A minibinder on the surface of a Mut7-C RNAse domain

The surface covered by this binder is a patchwork of short strands, loops and helices, with hydrophobic side chains lying among charged ones. It belongs to a Mut7-C RNAse domain-containing protein from Nitrososphaerota, of which the sequence here may be a single domain. The binder has 63 residues, forming two helices with a loop at each end. All structures and effects described come from a prediction model, and real binding may differ.

Target sequence: MNTRPNFVIDSMLGNLAKKLRILGYDSKYFSTIEDDKLVLIAKNEKRVIITKDEQLAKNAEKQNIMCVLIRGNDELEQVVQINSKIKLGQFSVDTDSSYCIECNGNLEQVEKFRIIGKVPEGVLEREKKFWMCNACKKIYWEGTHFQKLQEFAARLNDRMN

Starting binder: QEPPPFPGDAAEREEMDRFWRRNLRLRRELRELIRRRGPGDPALRRRLREVEDALRALRGPAF

Folding the sequences together gives this model.
């Protein structure tokens, strides 16, 4: 019954939202949104607000909505700040547990025959497993960049100790 | 047309860039053919949809 927090994220923190999605956290992000609408989403959907805006954070606290105020631009340090307040626990990158980086949709593993013509033939030949976002149809695989993402998670875990 | 920032080593990025650019050219050509011949050819419309799906599948950031 261990439940992960869900987030709604300030327009200034789009890259953080993408990292949280990779790490397996449902993270809503809007490039443009009014503060009161963002708070309403957090309240109605029971999301933690992530923001750089001190006034928004104070307003959220008055309404008993969990909020993390972020300082700095380094994404590793930003996730450390979130973990300090709400204790996310062990970090990992696992595509079966990730959200779509583009749209926050659910990823489902797909057979190669469904994606012929949508990725280069070389990629289809080399990679064994593929995922597709159910909402926006973006396709993912664990290519050569995936190790760097796993290293990011390992660095986060080192900071927890 | 800006290609997505494809991750990976140089060979993988070049493979992805070539695939992306090929599909952009096909989309342009298919749109022009449909414009000239009219929208009634289902094979051209299906081919255009396939090309647009490929571009959608790879747009934006990736792992």
């Amino acid at each position: 019954m261990n439940t992960r927090p869900n987030f709604v994220i300030d327009s200034m923190l789009g890259n953080l939202a993408k990292k949280l999605r990779i790490l397996g956290y449902d993270s809503k992000y809007f490039s443009t949104i009014e503060d009161d609408k963002l708070v309403l989403i957090a309240k109605n959907e029971k999301r933690v607000i992530i923001t750089k805006d001190e006034q928004l954070a104070k307003n959220a606290e008055k309404q008993n909505i969990m909020c993390v105020l972020i300082r700095g631009n380094d994404e590793l340090e930003q996730v450390v700040q979130i973990n300090s307040k709400i204790k996310l626990g062990q970090f990992s990158v696992d595509t079966d547990s990730s959200y779509c980086i583009e749209c926050n949709g659910n990823l489902e593993q797909v057979e190669k025959f469904r994606i012929i013509g949508k990725v280069p033939e070389g990629v289809l030949e080399r990679e064994k497993k593929f995922w597709m976002c159910n909402a926006c149809k973006k396709i993912y695989w664990e290519g050569t960049h995936f190790q760097k993402l796993q290293e990011f998670a390992a660095r986060l875990n080192d900071r927890m100790n | 047309q800006e290609p997505p920032p494809f991750p990976g080593d140089a060979a993988e990025r070049e493979e992805m860039d070539r695939f992306w650019r090929r599909n952009l050219r096909l989309r342009r050509e298919l749109r022009e053919l449909i414009r000239r011949r009219g929208p009634g050819d289902p094979a051209l419309r299906r081919r255009l949809r396939e090309v647009e799906d490929a571009l959608r599948a790879l747009r934006g950031p990736a792992f």

Each step alters the parent sequence, meaning the best design so far, and is compared with it. Changes are always in the binder.

The first step is E12Q+F19L, both in the first helix. Binder Glu12 hydrogen bonds to target Trp141 and Thr144, despite the like charge of target Glu127 nearby, and binder Phe19 rests against target Lys118, Val119 and Pro120. The variant is predicted to stick far less well than the parent sequence. The model cannot place it with confidence, so there are no new contacts to read. Losing the carboxylate, the aromatic ring or both could be responsible.

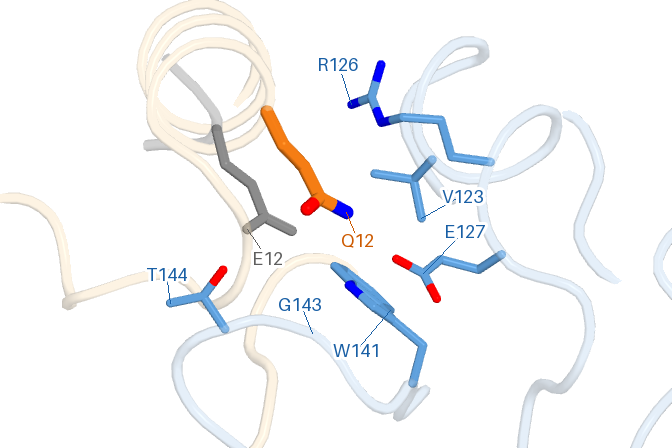
E12Q near target Glu127, Trp141 and Thr144, with the old side chain in gray, the new one in orange and target residues in blue. Each close-up shows one of several predicted models, with close polar atoms joined by dashes; only those that persist from model to model count as bonds in the text.

F19V+A62T again replaces the ring lying on target Lys118 to Pro120, along with binder Ala62, a tail residue that grazes target Ile101 and Lys138. With this pair, modelled binding drops sharply, and again no reliable pose emerges. Valine is short and branched, and probably cannot cover the stretch that phenylalanine spans.

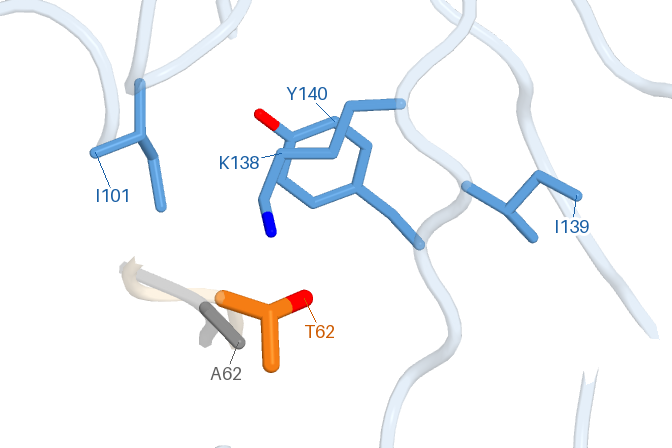
A62T with target Ile101, Lys138, Ile139 and Tyr140.

G8L+P61L alters both terminal loops. Binder Gly8 only brushes target Thr144 and His145, while binder Pro61 lies against target Lys18 and Ile101 and makes a backbone hydrogen bond to Lys138. On evaluation, the pair hurts predicted binding. Leu8 gains contact with target His145, but Leu61 merely skims the surface. The backbone bond from binder Asp9 to target Thr144 disappears, as does the packing of binder Leu58 on target Trp141. Glycine and proline have unusual backbone preferences, so leucine may reshape either loop.

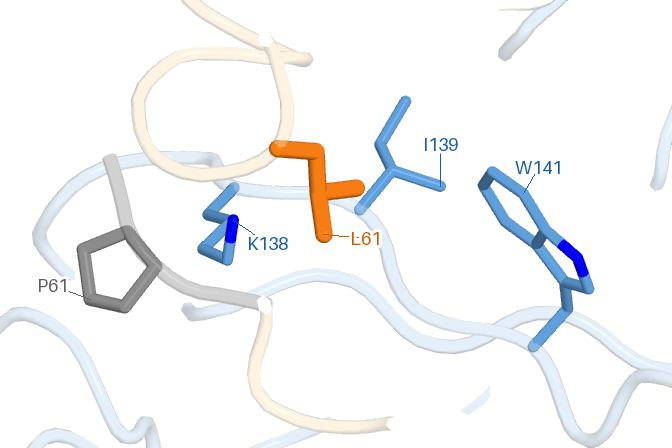
P61L with target Lys138, Ile139 and Trp141, the old binder laid onto the new pose.

F19M+F63R replaces both the helix phenylalanine on target Lys118 to Pro120 and the terminal Phe63, which nestles among target Ile22, Thr95, Ile101, Tyr140 and Leu149. Predicted binding deteriorates greatly, and no dependable complex is found. Arginine would bring charge into a largely nonpolar pocket, and flexible methionine lacks the flat face of a ring.

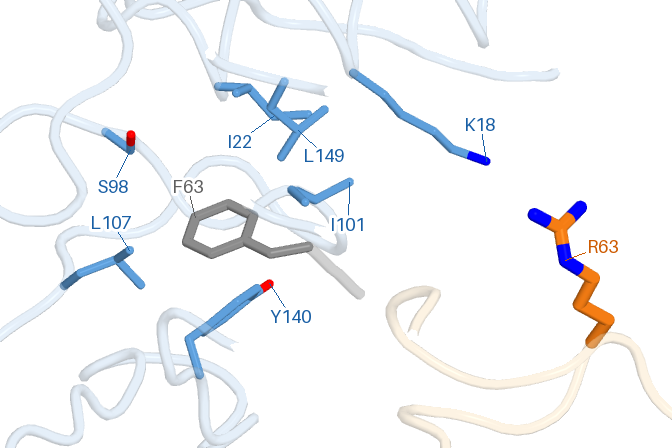
F63R with target Ile22, Ile101, Tyr140 and Leu149, the variant laid onto the earlier design's pose.

In E15D+A54V, binder Glu15 starts out packed on target Pro120, hydrogen bonded to the Gly122 backbone and salt bridged to Arg126. Ala54, in the second helix, hardly reaches target Gly117 and Lys118. This binder is expected to hold on less well than the parent sequence. The shorter Asp15 keeps the salt bridge but loses the bond to Gly122. Val54 now presses on target Lys118, while binder Ala57 exchanges its contacts with target Ile139 for a backbone bond to Lys138, and binder Leu58 leaves target Trp141. The added bulk may be levering the helix end out of place.

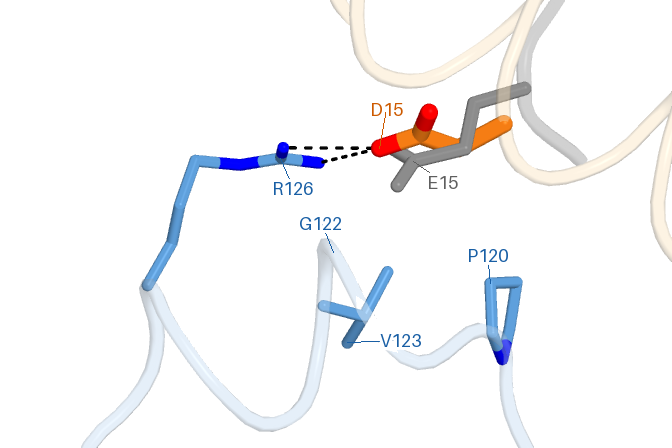
E15D with target Pro120, Gly122, Val123 and Arg126.

M16L+A62T changes binder Met16, which sits against target Pro120 and Trp141, and revisits the lightly engaged Ala62. Here binding rises, according to the model, and the variant becomes the parent sequence. Leu16 keeps both partners, and Thr62 lightly touches target Tyr140 and Trp141. Binder Asp9 and Glu12 add contacts with target Thr144, and binder Glu15 with target Gly122. Leucine may fill the same space with less flexibility to lose, though either change could supply the gain. Since Thr62 is acceptable here, F19V was probably the trouble in the second step.

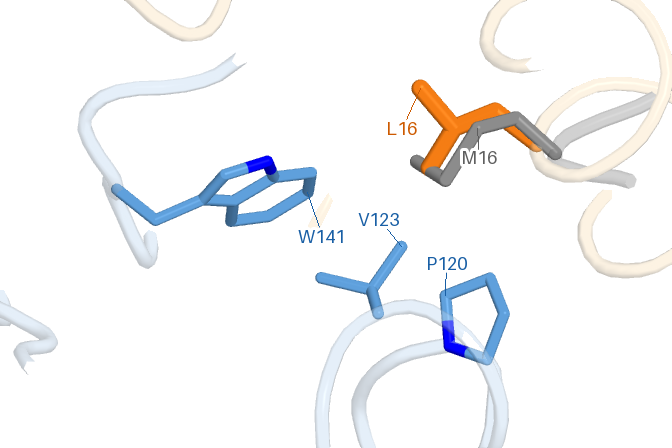
M16L with target Pro120, Val123 and Trp141.

E12D+F63E shortens the acid bonded to target Trp141 and Thr144 and puts another in place of binder Phe63. In the new parent, that residue also reaches target Ser98, Leu107 and Phe146 and pairs backbones with Gly143. The computed effect is severe harm to binding. The pose shifts, and Glu63 finds no lasting partner, as might be expected of a charge offered to a hydrophobic pocket. Asp12 gives up its hydrogen bonds for contact with target Val123 and a salt bridge to Arg126.

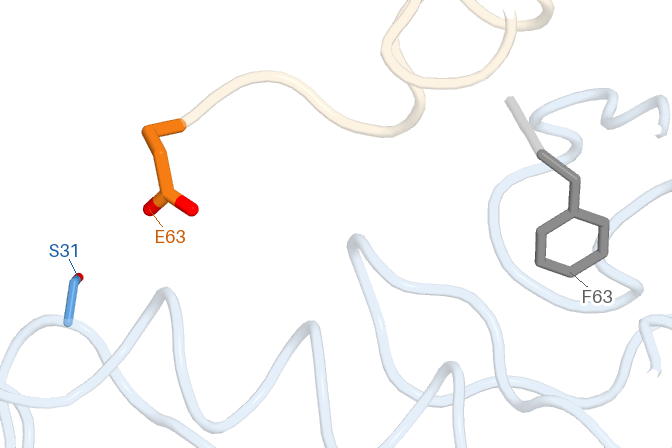
F63E with target Ser31, the old binder laid onto the new pose.

D9N+E12N neutralizes two binder acids: Asp9, which touches target Thr144 and bonds to it through the backbone, and Glu12, which bonds to Thr144 and Trp141. Predicted binding falls far below that of the parent sequence. Asn9 makes only glancing contact, and Asn12 turns to target Val123 and Arg126, much as aspartate did. Binder Pro7 also loses target His145, and binder Phe63 loses target Leu149. Removing the like charge beside target Glu127 evidently does not make up for the lost hydrogen bonds.

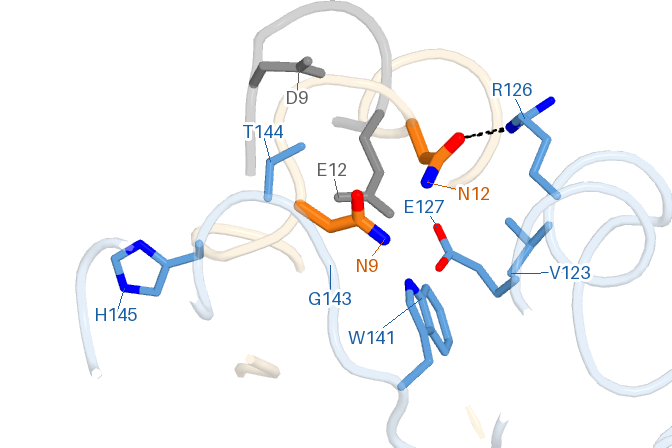
D9N+E12N with target Val123, Arg126, Trp141 and Thr144.

I34V+R59P involves binder Ile34, which has no regular contact with the target, and Arg59, which just reaches target Glu102 and Lys138 from the start of the tail. The variant is modelled as sticking less well. Val34 stays clear of the interface and Pro59 grazes target Lys138 and Ile139. Further along, binder Pro61 and Phe63 both lose target Ile101, and Phe63 loses Thr95. Proline may constrain the tail so that its end seats less fully.

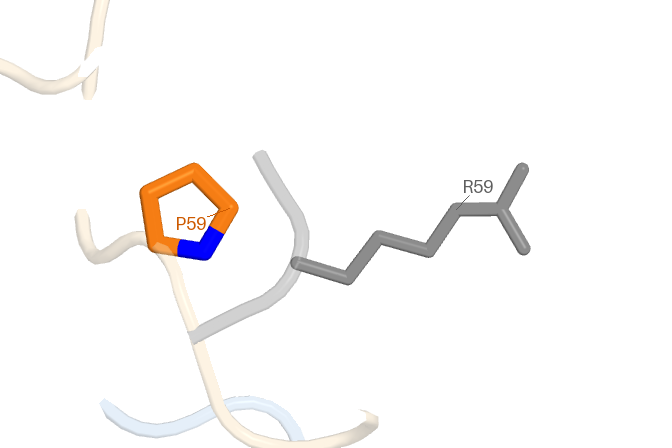
R59P, the old binder laid onto the new pose, with no target residue close enough to be drawn.

P7G+E15D removes the binder proline resting on target His145 and again shortens the acid that meets target Pro120, Gly122 and Arg126. Binding drops in the model. Gly7 makes no sustained contact, and Asp15 once more keeps Pro120 and Arg126 but loses Gly122. The repetition suggests that glutamate's reach is useful, although the loss of the proline could also explain this result.

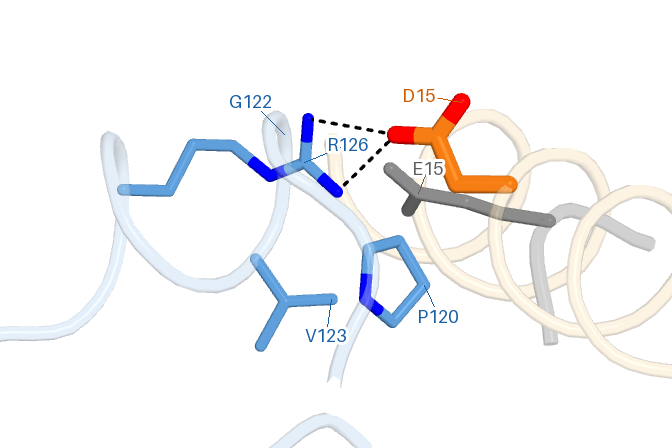
E15D with target Pro120, Gly122, Val123 and Arg126.

P7W+L58M changes the same proline on target His145, together with binder Leu58, which touches target Trp141 from the end of the second helix. The pair helps predicted binding and is carried forward. Trp7 spreads over target Ile22, Ile101, His145 and Leu149, sharing hydrophobic partners with binder Phe63. Met58 keeps Trp141 and extends to target Val119 and Pro120. Both plausibly bury more nonpolar surface, enough to outweigh binder Glu15 losing target Gly122 and binder Pro61 losing target Ile101.

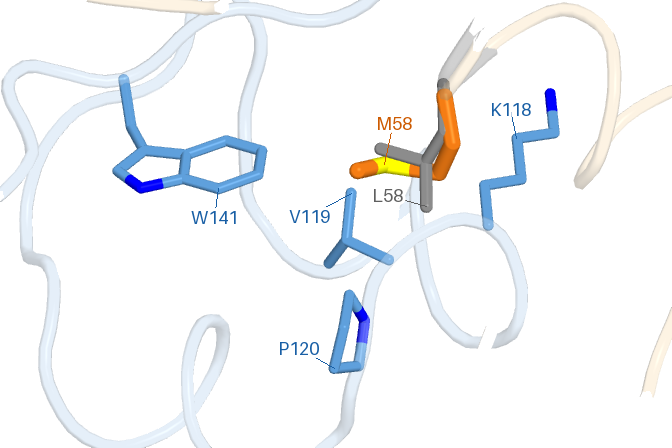
L58M with target Lys118, Val119, Pro120 and Trp141.

L24A+V51A trims one residue in each binder helix, neither in steady contact with the target. Computed binding improves over the parent sequence, and both changes are kept. The alanines also stay off the interface, although binder Arg59 now settles against target Glu102 and Lys138. Alanine favors helices, but the contacts do not really explain the gain.

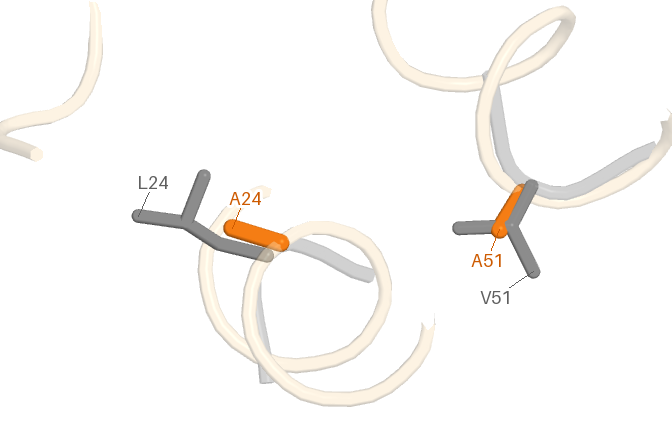
L24A+V51A, with no target residue close enough to be drawn.

W7N+A57Y replaces the tryptophan covering target Ile22, Ile101, His145 and Leu149. It also enlarges binder Ala57, which lies on target Lys118 and Ile139 and pairs backbones with the latter. The resulting binder is predicted to grip far more weakly. Asn7 retains only His145. Tyr57 adds target Lys137 but loses the backbone pairing, and binder Arg56 comes away from target Cys136 and Lys137. Uncovered hydrophobic surface and crowding at the helix end probably both contribute.

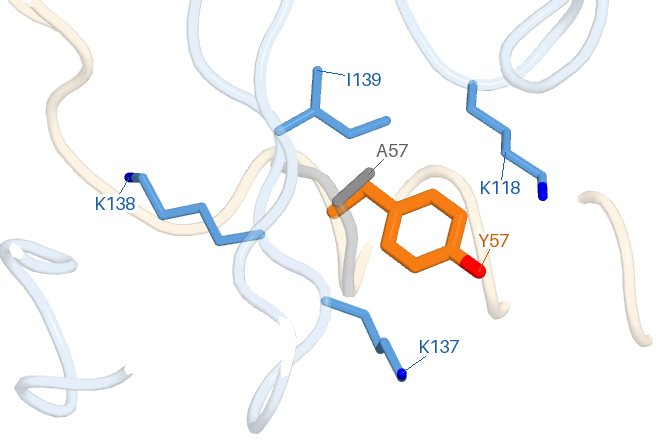
A57Y with target Lys118, Lys137, Lys138 and Ile139.

E12R+F63M reverses the charge of the binder residue bonded to target Trp141 and Thr144, and puts methionine in place of the ring held among target Ile22, Ile101, Tyr140 and their neighbors. Modelled binding drops steeply, leaving no trustworthy pose. Arginine might complement target Glu127, but it cannot accept hydrogen bonds as glutamate does and could be repelled by target Arg126. Methionine may also fill the pocket poorly.

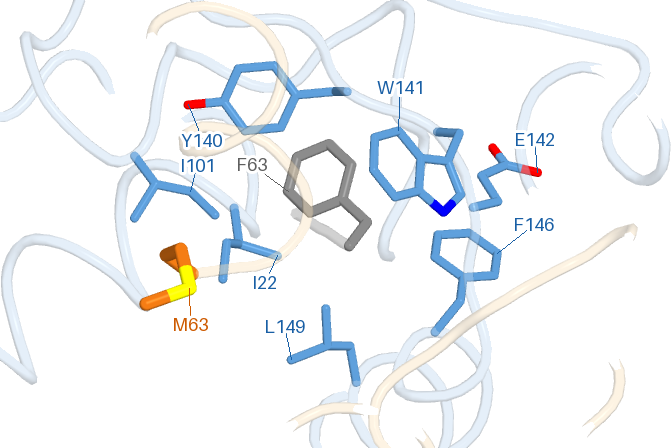
F63M with target Ile22, Ile101, Tyr140, Phe146 and Leu149, the variant laid onto the earlier design's pose.

L16V+G60Y shortens binder Leu16, which touches target Pro120 and Trp141, and adds a ring at Gly60, whose backbone bonds to target Lys138. The evaluation predicts a large loss of binding. The binder shifts, Val16 keeps only Trp141, and Tyr60 has no stable contact. Binder Pro61 also loses its backbone bond to Lys138. Valine seems too short to bridge what methionine and leucine both span, and the tail may need glycine's freedom to turn.

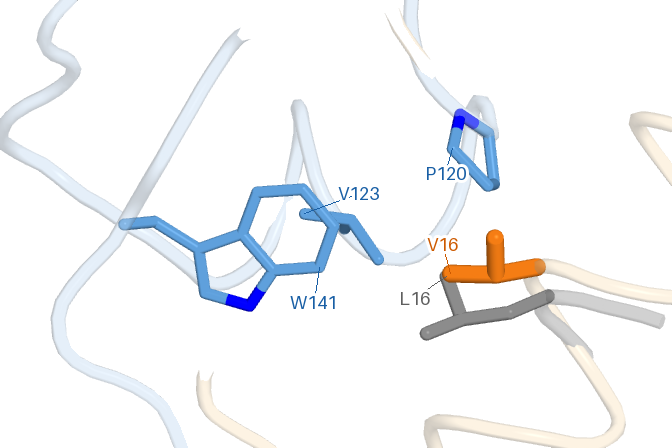
L16V with target Pro120, Val123 and Trp141.

W7K+A57Q returns to the tryptophan on the target's hydrophobic patch and the alanine against target Lys118 and Ile139. Expected binding deteriorates markedly. Lys7 touches only target His145. Gln57 keeps the backbone pairing and adds hydrogen bonds to target Lys118 and the Lys137 backbone, yet binder Arg56 is again dislodged and binder Arg59 loses target Cys136. The new polar bonds apparently cannot repay the loss of the tryptophan and the disturbance next to position 57.

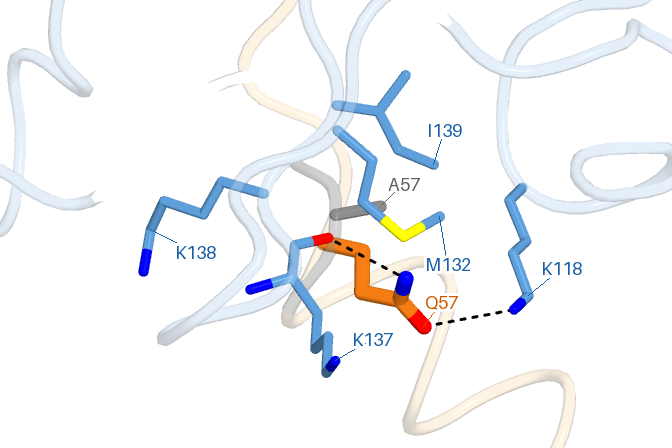
A57Q with target Lys118, Lys137, Lys138 and Ile139.

The best design is therefore the one reached with L24A+V51A, carrying P7W+M16L+L24A+V51A+L58M+A62T in all. It is predicted to bind far better than the starting binder, with a confidently modelled interface.

Final binder: QEPPPFWGDAAEREELDRFWRRNARLRRELRELIRRRGPGDPALRRRLREAEDALRAMRGPTF

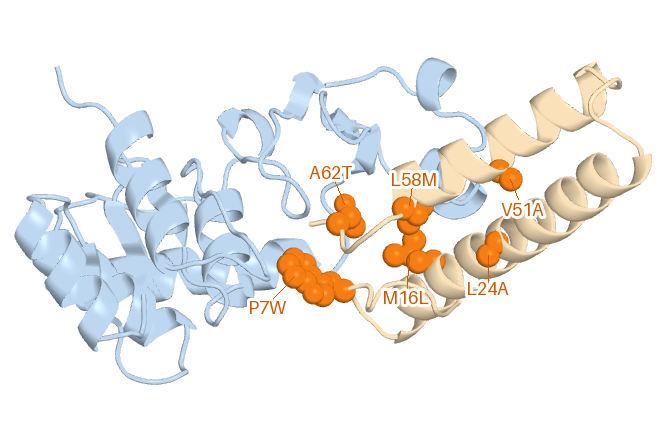
The whole final complex, with the target in pale blue, the binder in pale orange and side chains that differ from the start as orange spheres.

Because changes came in pairs, preferences at single positions remain inferences. The predictions favor aromatic side chains at binder positions 7 and 63, tryptophan and phenylalanine respectively, covering the target's hydrophobic region around Ile22, Ile101 and Leu149. They favor a second nonpolar cluster, binder Phe19, Leu16 and Met58, over target Lys118 to Pro120 and Trp141. Among polar residues, they favor binder Glu12, supported by Asp9, at target Trp141 and Thr144, and binder Glu15 at target Arg126. A small residue at 57, followed by Arg59, Gly60, Pro61 and Thr62, appears to keep the binder's backbone bonded along target Lys138 to Gly143.

The predictions disfavor polar or charged replacements at 7 and 63, smaller or nonaromatic ones at 19, valine at 16, shortened acids at 12 and 15, and amides or arginine at 12. Extra bulk at 54, 57 or 60 and proline at 59 also look best avoided, even when they create a new contact.